Researcher: The target is the AbiEi antitoxin, a transcriptional regulator from a Streptomyces type IV toxin-antitoxin system.

Target sequence: MTATIETKGCLDVTARRDSLLTLVREGSRRPVTTKRAQDLYSVTPWSGIGRNAARRDLRDLARRGQLLGVTVDGQRAYLLTPKVVWRHPGGRIRPELALLQAIANEGGEWTPGRAKVVMRRALGTNVYRSVAQRHLDNLHRDGLVELHSERPGHCYYTSLIEGGAA

Starting minibinder: NPPKFELPKVDGKLVSSKEFKVEGKTFTVNLYRDKKGKETAVIRDKDGKAVAYLIFEGDNTISLEFPEDATFKEILEFIKQALLLQ

Computed backbone of the complex, before any changes:
């Protein structure tokens, strides 16, 4: 039996994107364009990666909260997402910012129930589901999350953090 | 109830400045660097009033202070513009 290094779709792409993120963390703080992502890949097994694949990799990392989408001279680029310590009075973070940070960091599908749990942990206080719903609605109104309501009984929000500049 | 927002005492020299807009409002981000290389970004409104600041703590960490009535888009953009200026 030969031991082969085979590309498993999801797993190979996951390893590729983890490698890109590591190179971004170790490199210059300058914004990462698709071209720069391709250049970073040139010292990896994914040398010669296509522009569209590199662009998708950056968008995925941003969707997962690991990169922060920016516009530089009219072009999309990405910064490494910083860890944010909020200096709000009393040392407490605003509820909607705590939720937004969790959404950006964790990704995935967000329901009022999930938001409630995260907000309770972050704020150290009881948070009702209706309050969490209100905060999700506020983030939606501000264009920071997308509401998915196509199926009855399966309504949730997903992150739009990588949304571009105006 | 919340403590008043106060401009921090910024030690160091102004090393960079940029104007930007969020939701139709104009702001300026000023980057300061002290002798040890520690950087602080101060965001000012169109009238020159400081309305937010970010301290670059190192290890990809920032500390951010802003007024209670800042919108999410404003806060996010303040972070983006400070990072871009750094």
């Amino acid at each position: 039996m030969t031991a082969t290094i085979e590309t498993k779709g999801c797993l190979d792409v996951t390893a590729r994107r983890d490698s890109l993120l590591t190179l971004v963390r170790e490199g210059s703080r300058r914004p990462v364009t698709t071209k720069r992502a391709q250049d970073l890949y040139s010292v990896t097994p994914w040398s010669g990666i296509g522009r569209n694949a590199a662009r998708r990799d950056l968008r995925d990392l941003a969707r997962r909260g690991q990169l922060l989408g920016v516009t530089v001279d009219g072009q999309r680029a990405y910064l490494l997402t910083p860890k944010v310590v909020w200096r709000h009075p009393g040392g407490r973070i605003r509820p909607e910012l705590a939720l937004l940070q969790a959404i950006a960091n964790e990704g995935g599908e967000w329901t009022p129930g999930r938001a409630k749990v995260v907000m309770r942990r972050a704020l150290g206080t009881n948070v009702y589901r209706s309050v969490a719903q209100r905060h999700l609605d506020n983030l939606h109104r501000d264009g920071l999350v997308e509401l998915h309501s196509e199926r009855p009984g399966h309504c949730y929000y997903t992150s739009l953090i990588e949304g571009g500049a105006a | 109830n919340p403590p008043k927002f106060e401009l921090p005492k910024v030690d160091g020299k102004l090393v960079s400045s940029k104007e930007f807009k969020v939701e139709g409002k104009t702001f300026t981000v000023n980057l300061y660097r002290d002798k040890k290389g520690k950087e602080t970004a101060v965001i000012r409104d169109k009238d020159g009033k400081a309305v937010a600041y970010l301290i670059f703590e190192g290890d990809n960490t920032i500390s951010l202070e802003f007024p209670e009535d800042a919108t999410f888009k404003e806060i996010l953009e303040f972070i983006k513009q400070a990072l871009l200026l750094q």

Modeller: Every structure and every effect on binding here is a computational prediction, not a measurement.

Researcher: The first variant mutates the binder with Glu57Ala and Ile79Leu. Glu57 has no stable contact, while Ile79 rests against target Trp86. Is that a gain or a loss?

Modeller: A predicted loss, so the starting sequence remains the working design. Leu79 meets target Val84 instead of Trp86, and binder Ile62 loses Val84. The branching of isoleucine may fit this hydrophobic patch better, though Ala57 could also contribute.

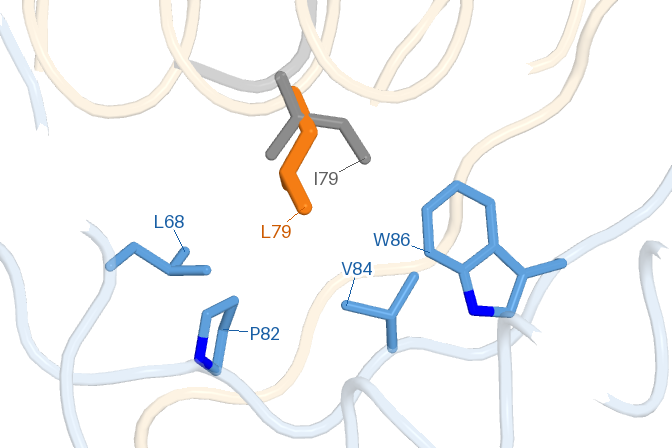
Ile79Leu near target Val84 and Trp86, with the old side chain gray, the new one orange and target residues blue. Each close-up shows one of several predicted models, with close polar atoms joined by dashes; only those that persist from model to model count as bonds in the text.

Researcher: Binder Glu68 hydrogen-bonds to target His88 and, through its backbone, Arg94. Binder Leu83 lies against target Leu79 and Pro82. Do Glu68Pro and Leu83Arg reduce affinity?

Modeller: Yes, they reduce predicted affinity. Pro68 loses those bonds. Arg83 gains hydrogen bonds and a salt bridge to target Glu162, but leaves Leu79. The new polar contacts apparently fail to repay what is lost.

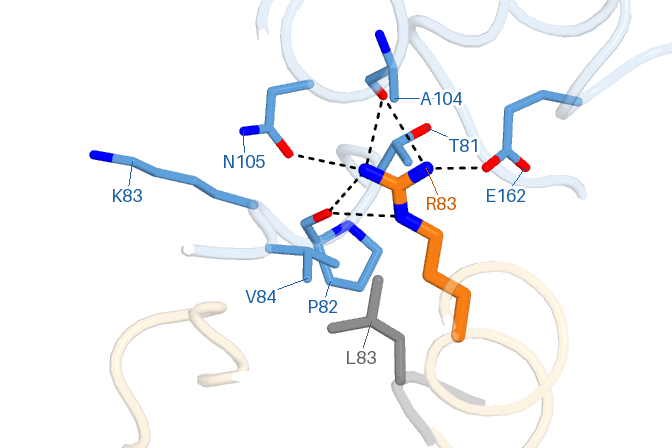
Leu83Arg with target Pro82, Ala104, Asn105 and Glu162.

Researcher: In a binder loop, Pro67 makes no lasting contact, and the backbone of Ala70 bonds to target Arg94. After Pro67Ala and Ala70Met, does binding go down?

Modeller: No, modelled binding goes up, and this becomes the working design. Met70 only grazes Arg94, while binder Glu65 gains target Pro89. Removing proline may let the loop settle differently, but the contacts offer no clear explanation.

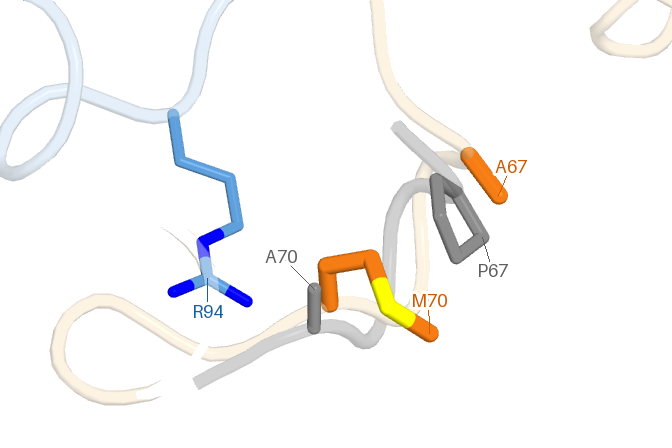
Ala70Met and Pro67Ala with target Arg94.

Researcher: Binder Glu68 now just brushes target Arg94, and binder Phe72 nestles among target Glu96, Leu97, Leu100, Leu139 and Leu144. Explain how Glu68Lys with Phe72Asp changes binding.

Modeller: The pair erodes predicted binding. Lys68 makes no stable contact. Asp72 forms a salt bridge with Arg94, but abandons the leucines and sits near the like charge of Glu96. That pocket probably needs a large nonpolar group.

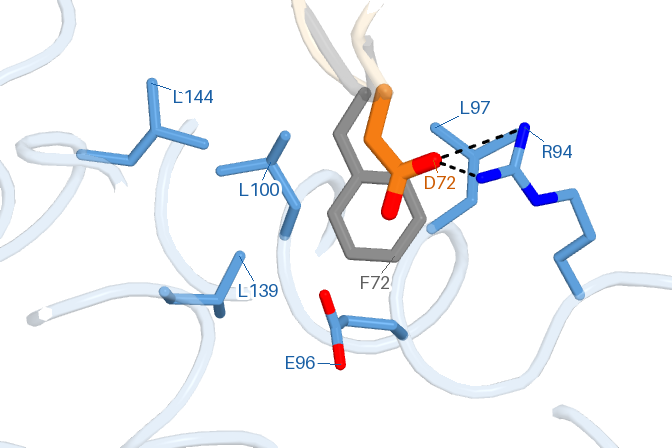
Phe72Asp with target Arg94, Glu96, Leu97, Leu100, Leu139 and Leu144.

Researcher: Binder Ile62 touches target Pro82 and Val84 and pairs its backbone with Lys83 and Val85. Binder Glu65 lies against target Arg87 and Pro89. What are Ile62Phe and Glu65Trp likely to do?

Modeller: They are expected to diminish binding. Phe62 preserves the same contacts, but Trp65 loses Pro89, and binder Ser63 loses Arg87. The bulky rings may fit poorly, or the acid may be missed beside the arginine.

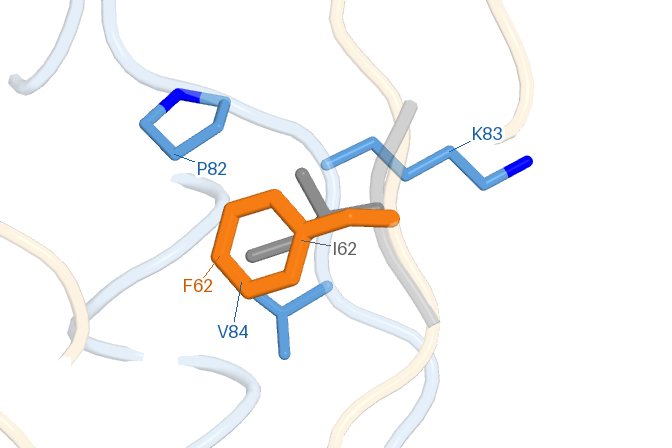
Ile62Phe with target Pro82, Lys83 and Val84.

Researcher: Rate Lys25Gln, Gly48Asp, Thr61Lys and Ser63Ile together. Binder Lys25 and Gly48 have no regular partners, Thr61 touches target Lys83, and Ser63 touches target Arg87.

Modeller: Beneficial, by prediction, and all four enter the working design. Lys61 reaches target Val85, Ile63 stays against Arg87, and the other two still make no contact. Isoleucine favors strands and could cover the arginine's nonpolar stem, although no mutation can be credited alone.

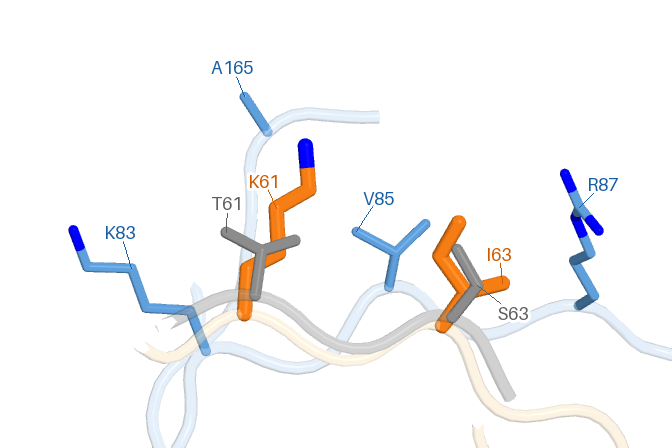
Thr61Lys and Ser63Ile with target Lys83, Val85 and Arg87.

Researcher: Binder Ile63 leans on target Arg87, and binder Phe66 on target Trp86 and Leu97. Are Ile63Leu and Phe66Met a gain or a loss?

Modeller: A loss in the model. Leu63 adds target Val85, but Met66 keeps only Trp86. A flexible methionine probably spans the space between Trp86 and Leu97 less well than a flat ring.

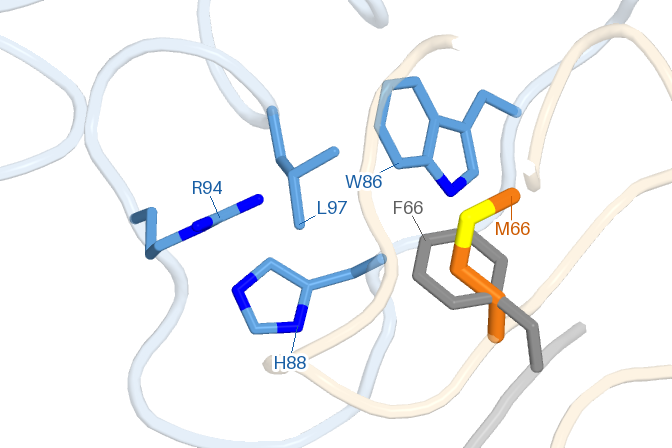
Phe66Met with target Trp86 and Leu97.

Researcher: Binder Ile55 skims target Arg87, and binder Asp59 skims target Lys83. Do Ile55Val and Asp59Gln reduce affinity?

Modeller: Yes, predicted affinity falls sharply. Val55 loses its contact, Gln59 bonds to the backbone of target Arg25, and binder Asn60 loses target Pro82. The loop entering the paired strand may be disturbed, but these small shifts hardly explain such a drop.

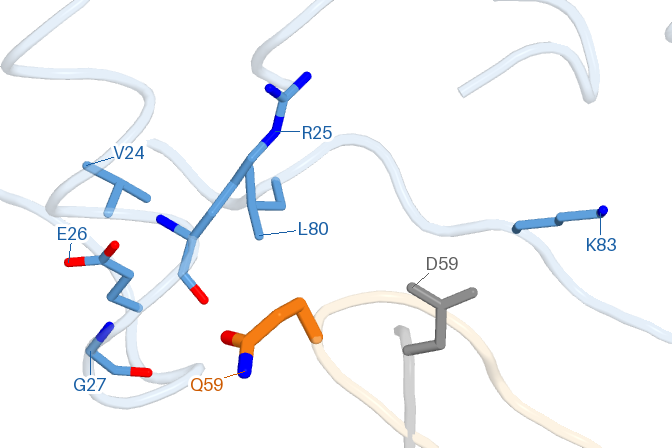
Asp59Gln with target Arg25 and Lys83.

Researcher: Binder Pro3 touches target Pro89. Binder Leu64 sits against target Val84 and Trp86, with backbone bonds to Val85 and Arg87. After Pro3Arg and Leu64Glu, does binding go down?

Modeller: Yes, computed binding goes far down. Arg3 hydrogen-bonds to target His88, but Glu64 retains only Val84, losing Trp86 and the backbone bonds. A charge on this nonpolar surface plausibly loosens the strand pairing.

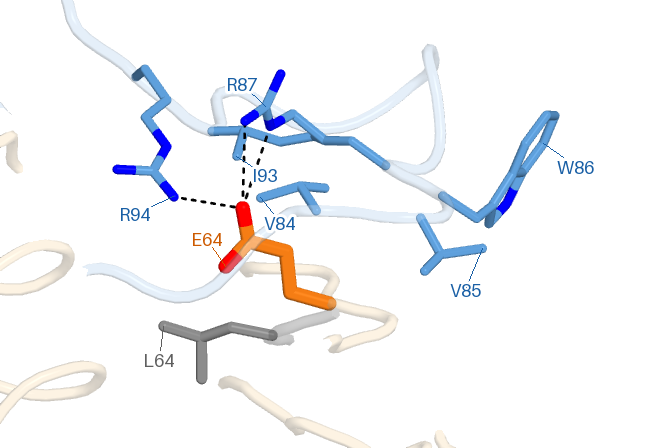
Leu64Glu with target Val84, Val85, Trp86 and Arg87.

Researcher: Explain the effect of Lys35Ser, Val51Leu and Lys73Arg. Of those binder residues, only Lys73 has a consistent partner, target Asp142.

Modeller: They boost predicted binding and join the working design. Arg73 forms a salt bridge with Asp142 and a hydrogen bond to the backbone of target Arg141. Its broad guanidinium group can serve both, making it the likeliest contributor, though Ser35 and Leu51 could help indirectly.

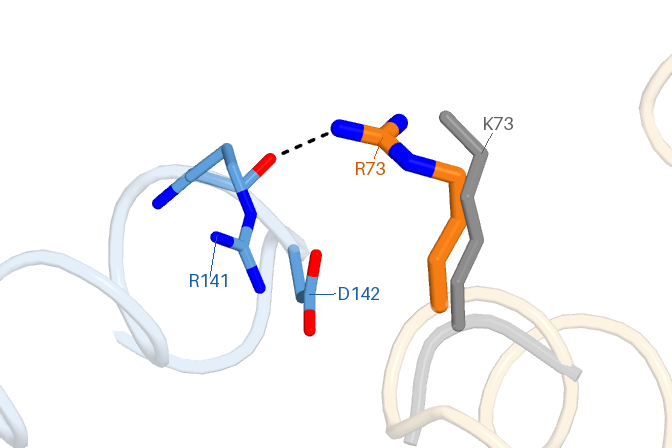
Lys73Arg with target Arg141 and Asp142.

Researcher: What are Leu7Glu, Lys61Thr and Leu83Arg likely to do? Binder Leu7 has no stable contact, Lys61 touches target Lys83 and Val85, and Leu83 touches target Leu79 and Pro82.

Modeller: They are expected to diminish binding greatly. Thr61 loses Val85, and Arg83 gives up Pro82 while bonding to the backbone of target Leu80. Both variants carrying Arg83 fare worse, suggesting this site prefers leucine, though neither isolates it.

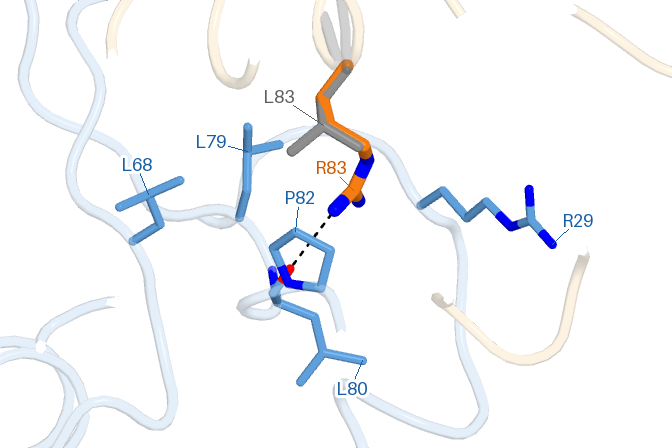
Leu83Arg with target Leu79, Leu80 and Pro82.

Researcher: Rate Ile63Lys with Glu65Leu. Both original binder residues contact target Arg87, and Glu65 also reaches Pro89.

Modeller: Very harmful, according to the prediction. Lys63 brings positive charge beside Arg87, while Leu65 removes negative charge and loses Pro89. Binder Tyr53 also loses its hydrogen bond to Arg87. Repulsion is a reasonable inference.

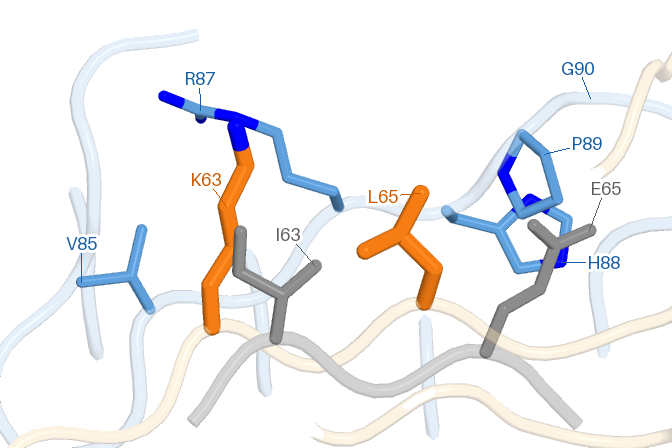
Glu65Leu and Ile63Lys with target Arg87 and Pro89.

Researcher: Binder Leu64 touches target Val84 and Trp86, and Phe66 touches target Trp86, Arg94 and Leu97. Arg73 holds target Arg141 and Asp142. Lys80 lies along target Leu68 and Val70, bonding to the Gly69 backbone. Are Leu64Ile, Phe66Tyr, Arg73Lys and Lys80Ile a gain or a loss?

Modeller: A large predicted loss. Ile64 loses Val84, and Tyr66 gains a hydrogen bond to Arg94 but leaves Trp86. Lys73 merely brushes Asp142, and Ile80 cannot bond to Gly69. Several anchors seem to weaken together, so the blame cannot be apportioned.

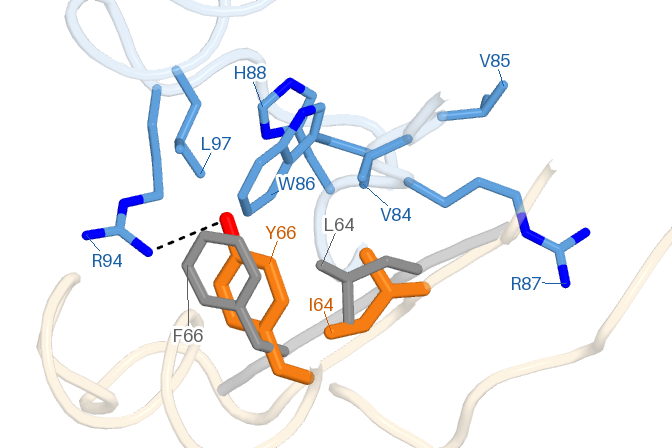
Phe66Tyr and Leu64Ile with target Val84, Trp86, Arg94 and Leu97.

Researcher: Do Phe5Leu, Lys80Ile and Leu84Gln reduce affinity? Binder Phe5 grazes target Pro89, Lys80 engages target Leu68, Gly69 and Val70, and Leu84 covers target Val70 and Leu79.

Modeller: Yes, modelled affinity drops steeply. Leu5 still grazes Pro89, Ile80 keeps only Val70, and polar Gln84 scarcely meets its hydrophobic neighbors. Lysine probably suits position 80 because its stem covers nonpolar surface while its tip donates a hydrogen bond.

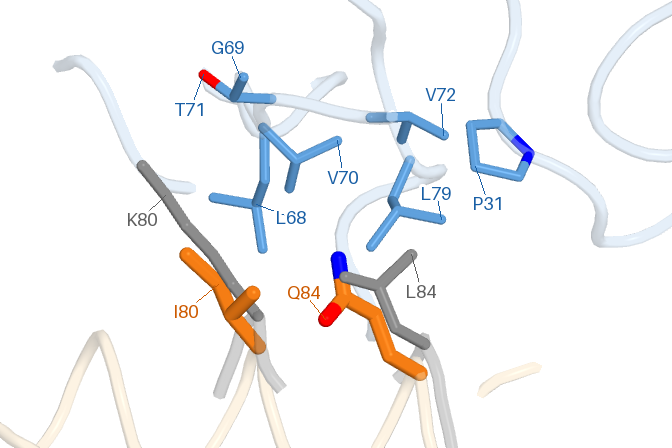
Lys80Ile and Leu84Gln with target Leu68, Gly69, Val70 and Leu79.

Researcher: Binder Asp59 lightly touches target Lys83, and Glu65 contacts target Arg87 and Pro89. After Asp59Glu and Glu65Gln, does binding go down?

Modeller: Yes, predicted binding declines. Glu59 brushes target Arg29 instead, and Gln65 keeps Arg87 but loses Pro89, as tryptophan and leucine do. Glutamate's charge may help position it, though every replacement comes with another mutation.

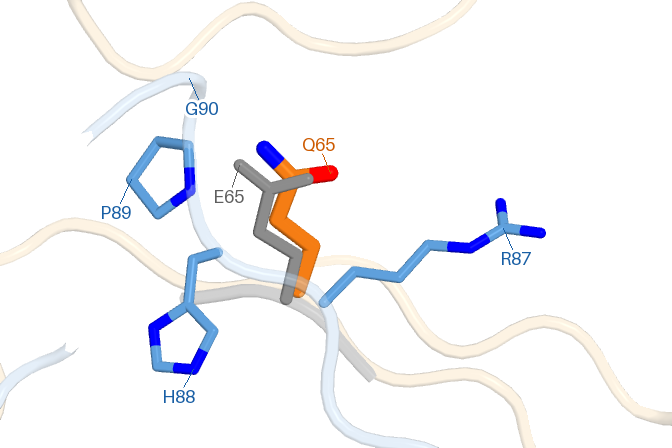
Glu65Gln with target Arg87 and Pro89.

Researcher: Which design is best overall?

Modeller: The working design carrying Lys25Gln, Lys35Ser, Gly48Asp, Val51Leu, Thr61Lys, Ser63Ile, Pro67Ala, Ala70Met and Lys73Arg. It is predicted to bind far better than the start, with a confidently modelled interface.

Final sequence: NPPKFELPKVDGKLVSSKEFKVEGQTFTVNLYRDSKGKETAVIRDKDDKALAYLIFEGDNKIILEFAEDMTFREILEFIKQALLLQ

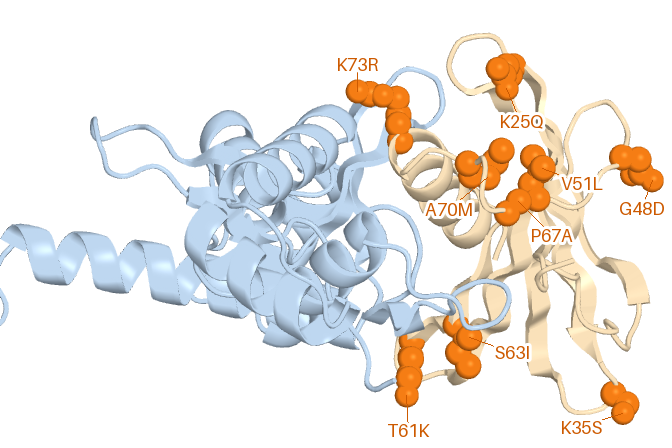
The final complex, with the target pale blue, the binder pale orange and side chains that differ from the start as orange spheres.

Researcher: What does this target want from a binder?

Modeller: The predictions favor a binder strand, with Asn60, Ile62 and Leu64, whose backbone pairs with target Lys83 through Arg87. Nonpolar Ile62, Leu64 and Phe66 cover the surface around target Val84 and Trp86, while Tyr53, Ile63 and Glu65 surround target Arg87.

On the binder helix, they favor aromatic Phe72 in the leucine pocket, Arg73 at target Asp142, Lys80 reaching the target Gly69 backbone, and leucines at 83 and 84 against target Leu79. They disfavor charges at binder positions 64, 72 and 83, positive charge at 63, and trading hydrophobic contact for new polar bonds. Since the mutations come in groups, each preference remains an inference.